# A minibinder against the Mucilaginibacter PAI 1 protein

The binder covers a surface of protease synthase and sporulation negative regulatory protein PAI 1, from Mucilaginibacter, that includes a tyrosine-rich pocket, charged strands and flanking loops. The 69-residue starting design lays its second and fourth helices across this surface and puts its C-terminal tail in the pocket. All structures and binding effects here are computed, not measured, with designs judged by a model's interface score.

Target sequence: MVTIRKCNADDIPLVLDLAIKSYRETYEYLWDDRGDAYVSRFYSKEILEREIAMQGVSYFLVYTDGGAAGYFKTTENTLAPGENKDSLEIDKIYFLSQFKRKGIGKQVMLFIENLARVQHKTQLWLKVMDSSTAIPFYRAHGFTPVKSTRLDYPHMKDEFRVILTFTRRLNVLSSP

Starting binder: SLAEKFGFSEDDIRVLRSYIIQNRDFYKEKFGLDPNISPEELLEQVLESFRSEGQLDQFADKILSIPGQ

Backbone model:
């Protein structure tokens, strides 16, 4: 049984622990330093405190019978391509490796679809590294690539510098 | 320099510049900028627009952290 719960500030230690572990499991291969600089810089208590207090940004914890399996983040702002008032971004979606391939991702996607419909959104969008093994999952859930962007970060390996923007239209005529 | 003006390191401004230029049509439309704006003016105008809206730090964090999305 999968349980999804919106985070508040008391959840920050758990979210941070899940985020660091899942990031390293998922994306250490992108970096010459195995992601150490990235994790040190962008996975901090201060960032999570700010984001959880921010309107239009929501963090969620995902639980199974085996414990806290992962987390995801949604955003509604218009800071980057793909964002508009009618779209919801899946900003982060991460599971620990021992919880992958157990149908949890499908249940999380259904939750996000319902969240978007309740918020009157007509589109979902996300970014994913073109090397990610998650791409087949997103394609199976109706996402298609609409743009690629080359990234110019220090420490990122030259062969892994492309990120894709994926979008998915939500069928307004579908029942919630 | 624009890095100094907005309080970014040279590495950070390079990442932001590259991203904004690759997505120039979105930012031109979002802020109603001149279709023929130069890349340097585009970078400055985008950063200034986010700063004037109180969103500069949020924007920078979003772009600089893209590989963790």
């Amino acid at each position: 049984m999968v349980t999804i719960r919106k985070c508040n500030a008391d959840d920050i230690p758990l979210v941070l622990d899940l985020a660091i572990k899942s990031y390293r499991e998922t994306y250490e291969y992108l970096w010459d330093d195995r992601g150490d600089a990235y994790v040190s810089r962008f996975y901090s208590k201060e960032i999570l405190e700010r984001e959880i207090a921010m309107q239009g940004v929501s963090y969620f914890l995902v639980y199974t019978d085996g414990g806290a399996a992962g987390y995801f983040k949604t955003t509604e702002n218009t800071l980057a391509p793909g964002e508009n008032k009618d779209s919801l971004e899946i900003d982060k979606i991460y599971f620990l490796s021992q919880f992958k391939r157990k149908g949890i991702g499908k249940q999380v996607m259904l939750f996000i679809e319902n969240l978007a419909r309740v918020q009157h959104k007509t589109q979902l969008w996300l970014k994913v590294m073109d090397s990610s093994t998650a791409i087949p999952f997103y394609r199976a859930h109706g996402f298609t690539p609409v743009k690629s962007t080359r990234l110019d970060y220090p420490h990122m390996k030259d062969e892994f510098r492309v990120i894709l923007t994926f979008t998915r239209r939500l069928n307004v005529l579908s029942s919630p | 320099s624009l890095a100094e003006k907005f309080g970014f390191s040279e590495d950070d401004i390079r990442v932001l510049r590259s991203y904004i230029i690759q997505n120039r049509d979105f930012y031109k439309e979002k802020f109603g900028l001149d279709p023929n704006i130069s890349p340097e003016e585009l970078l400055e105008q985008v950063l200034e627009s986010f700063r004037s809206e109180g969103q500069l730090d949020q924007f920078a964090d979003k772009i600089l952290s893209i590989p963790g999305q």

Each round mutates the binder and is compared with the working design, the best so far.

## Round 1: K to I at position 62, P to Q at position 67

The pair is predicted to be strongly deleterious, and the model cannot place the variant reliably. In the starting design, K62 on helix 4 forms salt bridges with target E83, E89 and D91, while P67 in the tail rests against target W31, Y38, Y153 and M156. Isoleucine cannot pair with acids, and glutamine puts a polar group among aromatic rings. Either could be responsible.

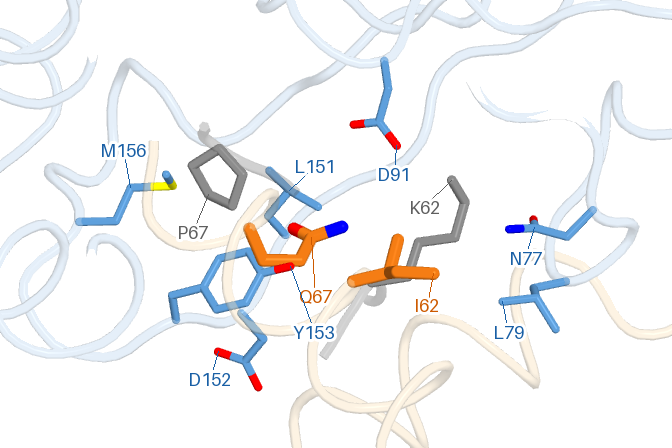
Positions 62 (K to I) and 67 (P to Q), overlaid on the earlier pose near target D91 and Y153, with old side chains gray, new ones orange and target residues blue. Throughout, dashed lines are the polar contacts of just the one model drawn; a bond that most other predictions lack is treated as absent in the text.

## Round 2: F to W at position 26, A to F at position 60

These mutations are predicted to be neutral, so the starting design stays. On helix 2, the larger tryptophan keeps target A80 and P81 and also reaches T78 and L79. On helix 4, F60 meets target R41, where alanine had no steady partner. The added contact brings no net gain.

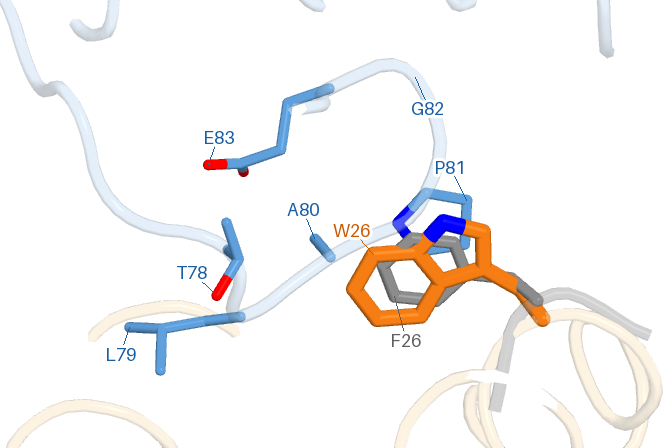
F to W at position 26, beside target T78 through E83.

## Round 3: F to M at position 50, L to I at position 64

The score is about level, and neither mutation is kept. Position 50 on helix 3 still touches target L79. Position 64 on helix 4 still touches target F42 and gains a backbone hydrogen bond to Y153. Both sites seem to tolerate these hydrophobic exchanges.

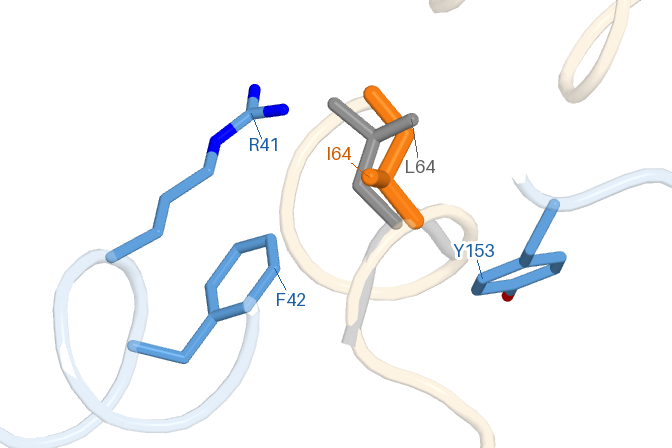
L to I at position 64, with target R41, F42 and Y153.

## Round 4: Y to R at position 27, L to H at position 64

This variant is predicted to bind far more weakly. Binder Y27 on helix 2 lies against target L79 and hydrogen bonds to its backbone; arginine does neither, and nearby binder residues lose contact with target A80 and P81. H64 keeps target F42 and adds backbone hydrogen bonds, but is more polar than leucine. A loosened hold on the target loop is one possible cause.

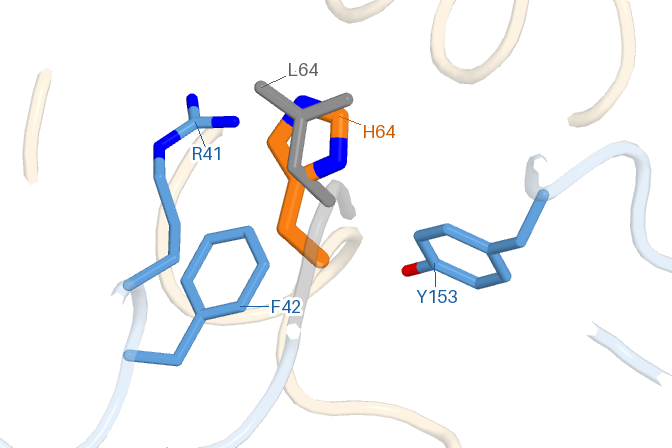
L to H at position 64, near target F42 and Y153.

## Round 5: P to A at position 67

Alanine is superior by the score and enters the working design. It gives up proline's contacts with target W31, Y38 and M156 and a backbone hydrogen bond to Y23. Instead, binder A67 and I66 both touch target Y153 and bond to it through their backbones. Removing the proline ring frees a backbone NH and relaxes the chain, which may let the tail settle better.

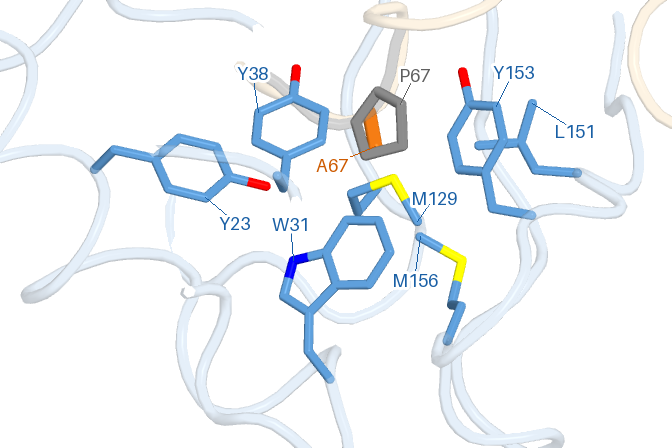
P to A at position 67, among target Y23, W31, Y38 and Y153.

## Round 6: D to E at position 11, D to N at position 12

The result is far inferior by the score. On helix 2, position 11 still touches target P154, but position 12 trades its salt bridge with target R41 for a hydrogen bond. Binder S65 also stops packing against target Y38. The lost charge pair is a plausible cause, though it is not tested alone.

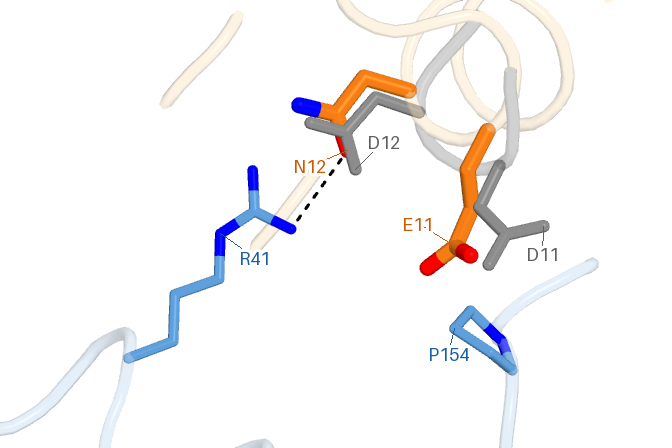
D to E at position 11 and D to N at position 12, with target P154 and R41.

## Round 7: L to Y at position 64, A to S at position 67

Much weaker binding is predicted. Y64 keeps target F42, but S67 leaves Y153 and hydrogen bonds to the backbone of target I90, D91 and K127. Binder S65 loses target Y38 and F42, and binder D61 comes near the like-charged target E51. The bulkier ring or the new serine hydroxyl may be pulling this segment out of place.

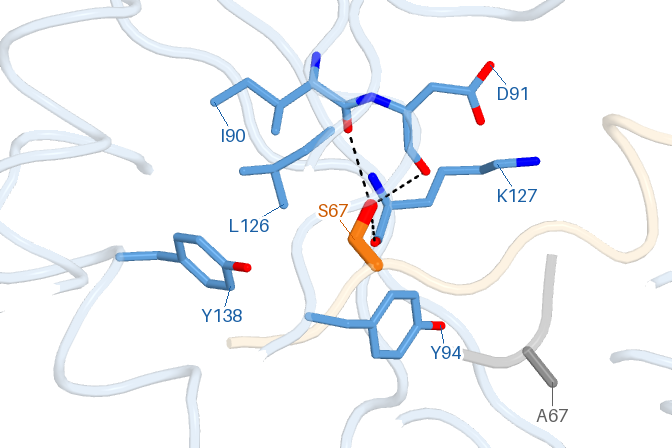
A to S at position 67 near target I90, D91 and K127, with the old binder overlaid on the new pose.

## Round 8: R to I at position 14, S to L at position 65

These changes are predicted to be highly deleterious, and no reliable pose emerges. Isoleucine removes the salt bridge from R14 on helix 2 to target D152. S65, at the end of helix 4, sits against target Y38 and F42, where leucine may not fit. The two effects cannot be separated.

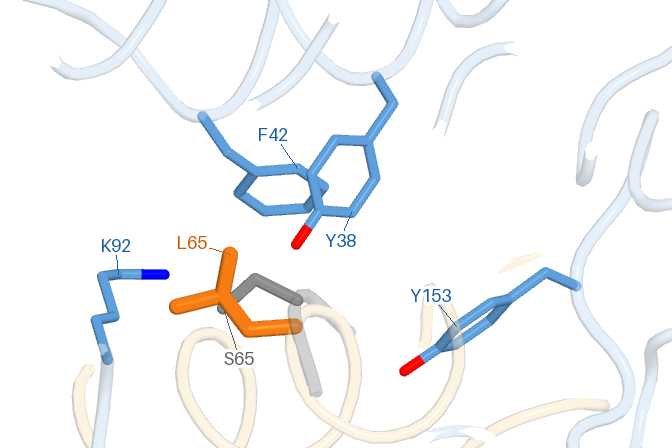
S to L at position 65, overlaid on the earlier pose beside target Y38 and F42.

## Round 9: N to D at position 23, Q to S at position 69

The variant is predicted to bind more tightly and becomes the working design. D23 on helix 2 keeps target P81 and adds a salt bridge to K147. The smaller terminal S69 keeps a backbone hydrogen bond to target Y94, loses one to target Y27 and now touches K127. Binder A67 also reaches target W31 and Y38. Both charge pairing and a closer tail fit may contribute.

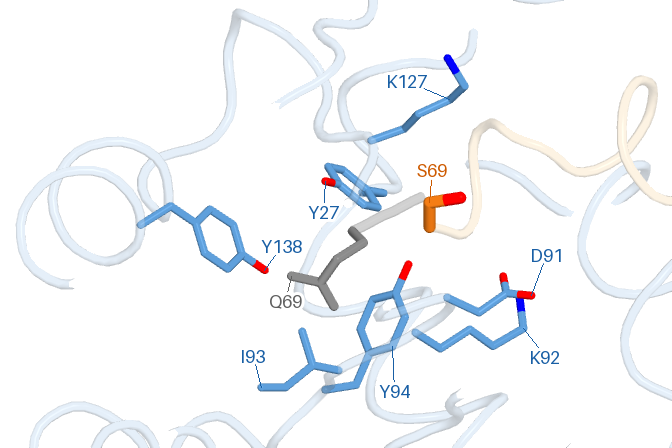
Q to S at position 69, with target Y27, Y94 and K127.

## Round 10: V to F at position 15, D to R at position 61

Together these are predicted to be beneficial, and both are carried forward. On helix 2, valine touches only target Y153, whereas phenylalanine spans L151, D152 and Y153. Binder L64 and A67 gain backbone hydrogen bonds to Y153 as binder I63 loses one. On helix 4, R61 replaces a salt bridge to target R50 with a like-charge approach, so its contacts do not explain the gain.

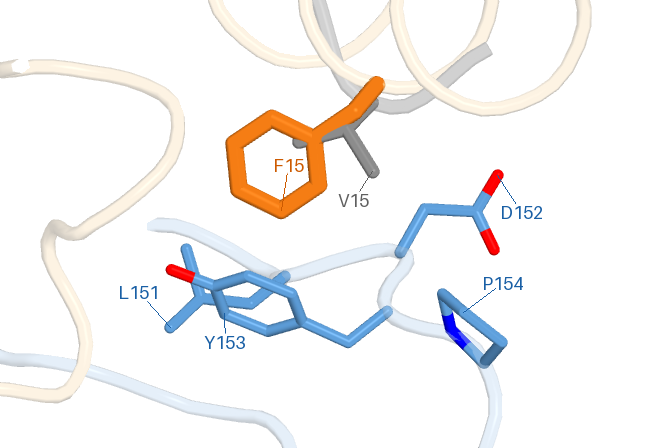
V to F at position 15, against target L151 through P154.

## Round 11: F to W at position 26, G to A at position 68

This combination is inferior by the score. W26 shifts from target L79 to A80 and P81. In the tail, A68 keeps glycine's backbone hydrogen bonds to target Y38, K92 and Y94, while adding contacts with Y23, Y38 and Y43. Since W26 is part of a neutral pair in round 2, crowding by the new methyl group is the likelier explanation.

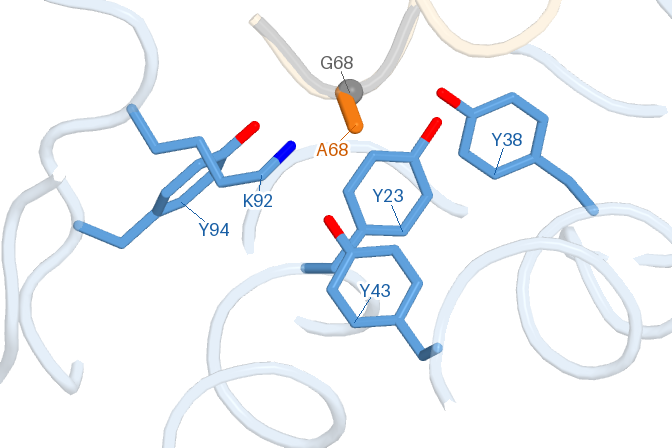
G to A at position 68, among target Y23, Y38, Y43, K92 and Y94.

## Round 12: D to E at position 23, F to W at position 59

Predicted binding is essentially unchanged, and the working design stands. E23 preserves the salt bridge to target K147 and also touches P81. W59 on helix 4 rests on target L79, as phenylalanine does. Each mutation conserves both chemistry and partner.

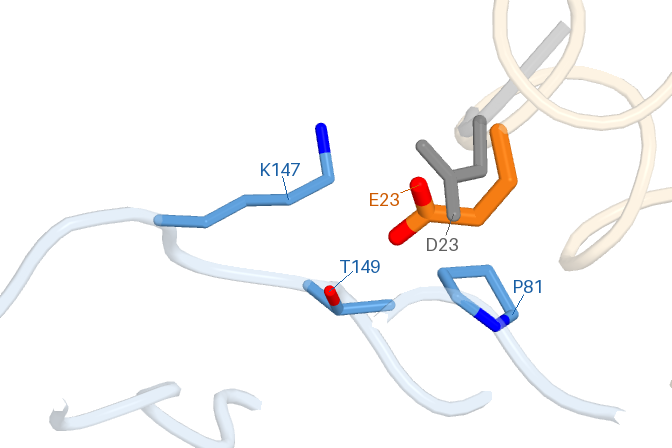
D to E at position 23, with target P81, K147 and T149.

## Round 13: F to V at position 15, Y to F at position 27

The pair is predicted to be neutral and is not adopted. V15 retreats to target Y153 alone. Binder Y27 by now only grazes target L79, and phenylalanine has no steady contact, while binder K30 gains hydrogen bonds to target T78. This cautions against crediting F15 alone for round 10.

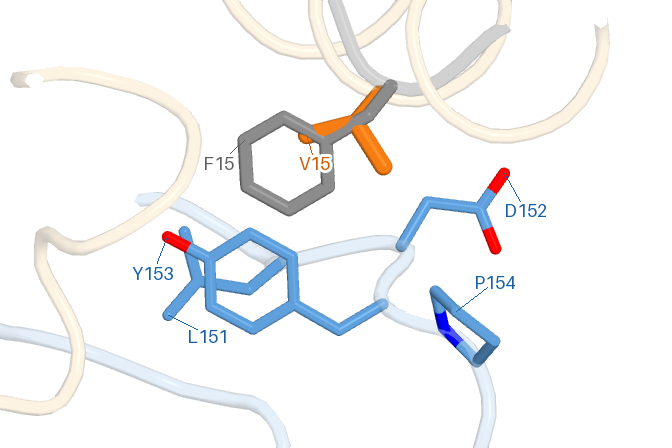
F to V at position 15, beside target L151 through P154.

## Round 14: Y to E at position 19, D to Q at position 23

By the score, this variant is greatly inferior. Binder Y19 on helix 2 lies on target T149 and L151 and hydrogen bonds to K127; glutamate keeps none of this. Uncharged Q23 loses the salt bridge to target K147 and touches only P81. Helix 2 thus gives up two holds at once, which probably explains the drop.

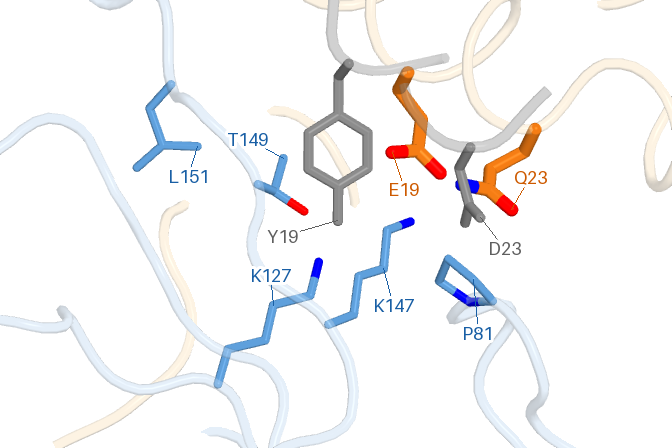
Y to E at position 19 and D to Q at position 23, near target K127, K147, T149 and L151.

## Round 15: F to M at position 15, S to A at position 69

The model predicts weaker binding. M15 loses target L151. A69 keeps serine's contacts with target Y94 and K127, but neighbouring binder G68 loses its backbone hydrogen bonds to target Y38 and K92, gaining one to target Y27. As valine at position 15 also lacks L151 in a neutral variant, the shifted tail may matter more.

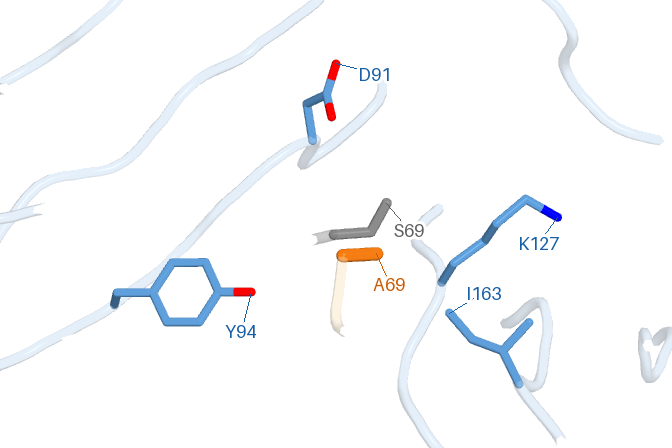
S to A at position 69, with target D91, Y94, K127 and I163.

## The resulting design

The best design comes from round 10 and carries F15, D23, R61, A67 and S69. It is far superior to the start by the score, and its interface is modelled with confidence.

Final binder: SLAEKFGFSEDDIRFLRSYIIQDRDFYKEKFGLDPNISPEELLEQVLESFRSEGQLDQFARKILSIAGS

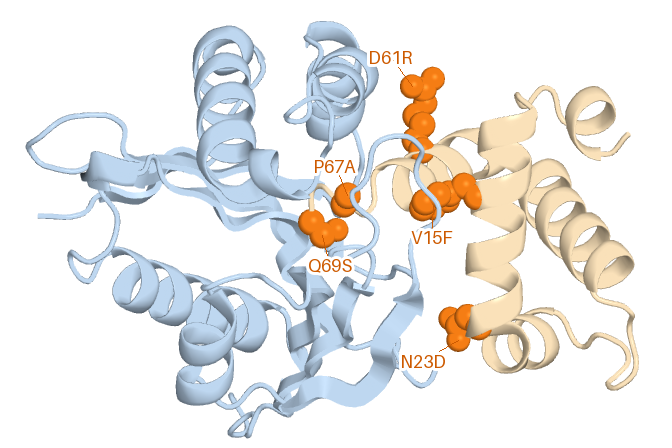
The whole final complex, with the target pale blue, the binder pale orange and side chains that differ from the start as orange spheres.

## What this target wants

The predictions favor a tail with small side chains, S65, A67, G68 and S69, whose backbone bonds to the target's pocket tyrosines and K92. Only alanine at 67 is tested alone, so the other preferences are inferred from paired mutations.

Along the helices, the predictions favor complementary charges: binder D12 with target R41, D or E at 23 with target K147, and K62 with target E89 and D91. They also favor Y19 across target T149 and L151, F or V at 15 against target Y153, L or I at 64 against target F42, and aromatics at 26 and 59 by the target's L79 loop. The salt bridge at 61 appears dispensable.

The changes to avoid, by these predictions, are removing the charges at 12, 23 or 62, adding charge at 19 or 27, enlarging 65 or 68, and placing polar side chains at 64 or 67. More contact alone does not reliably improve predicted binding.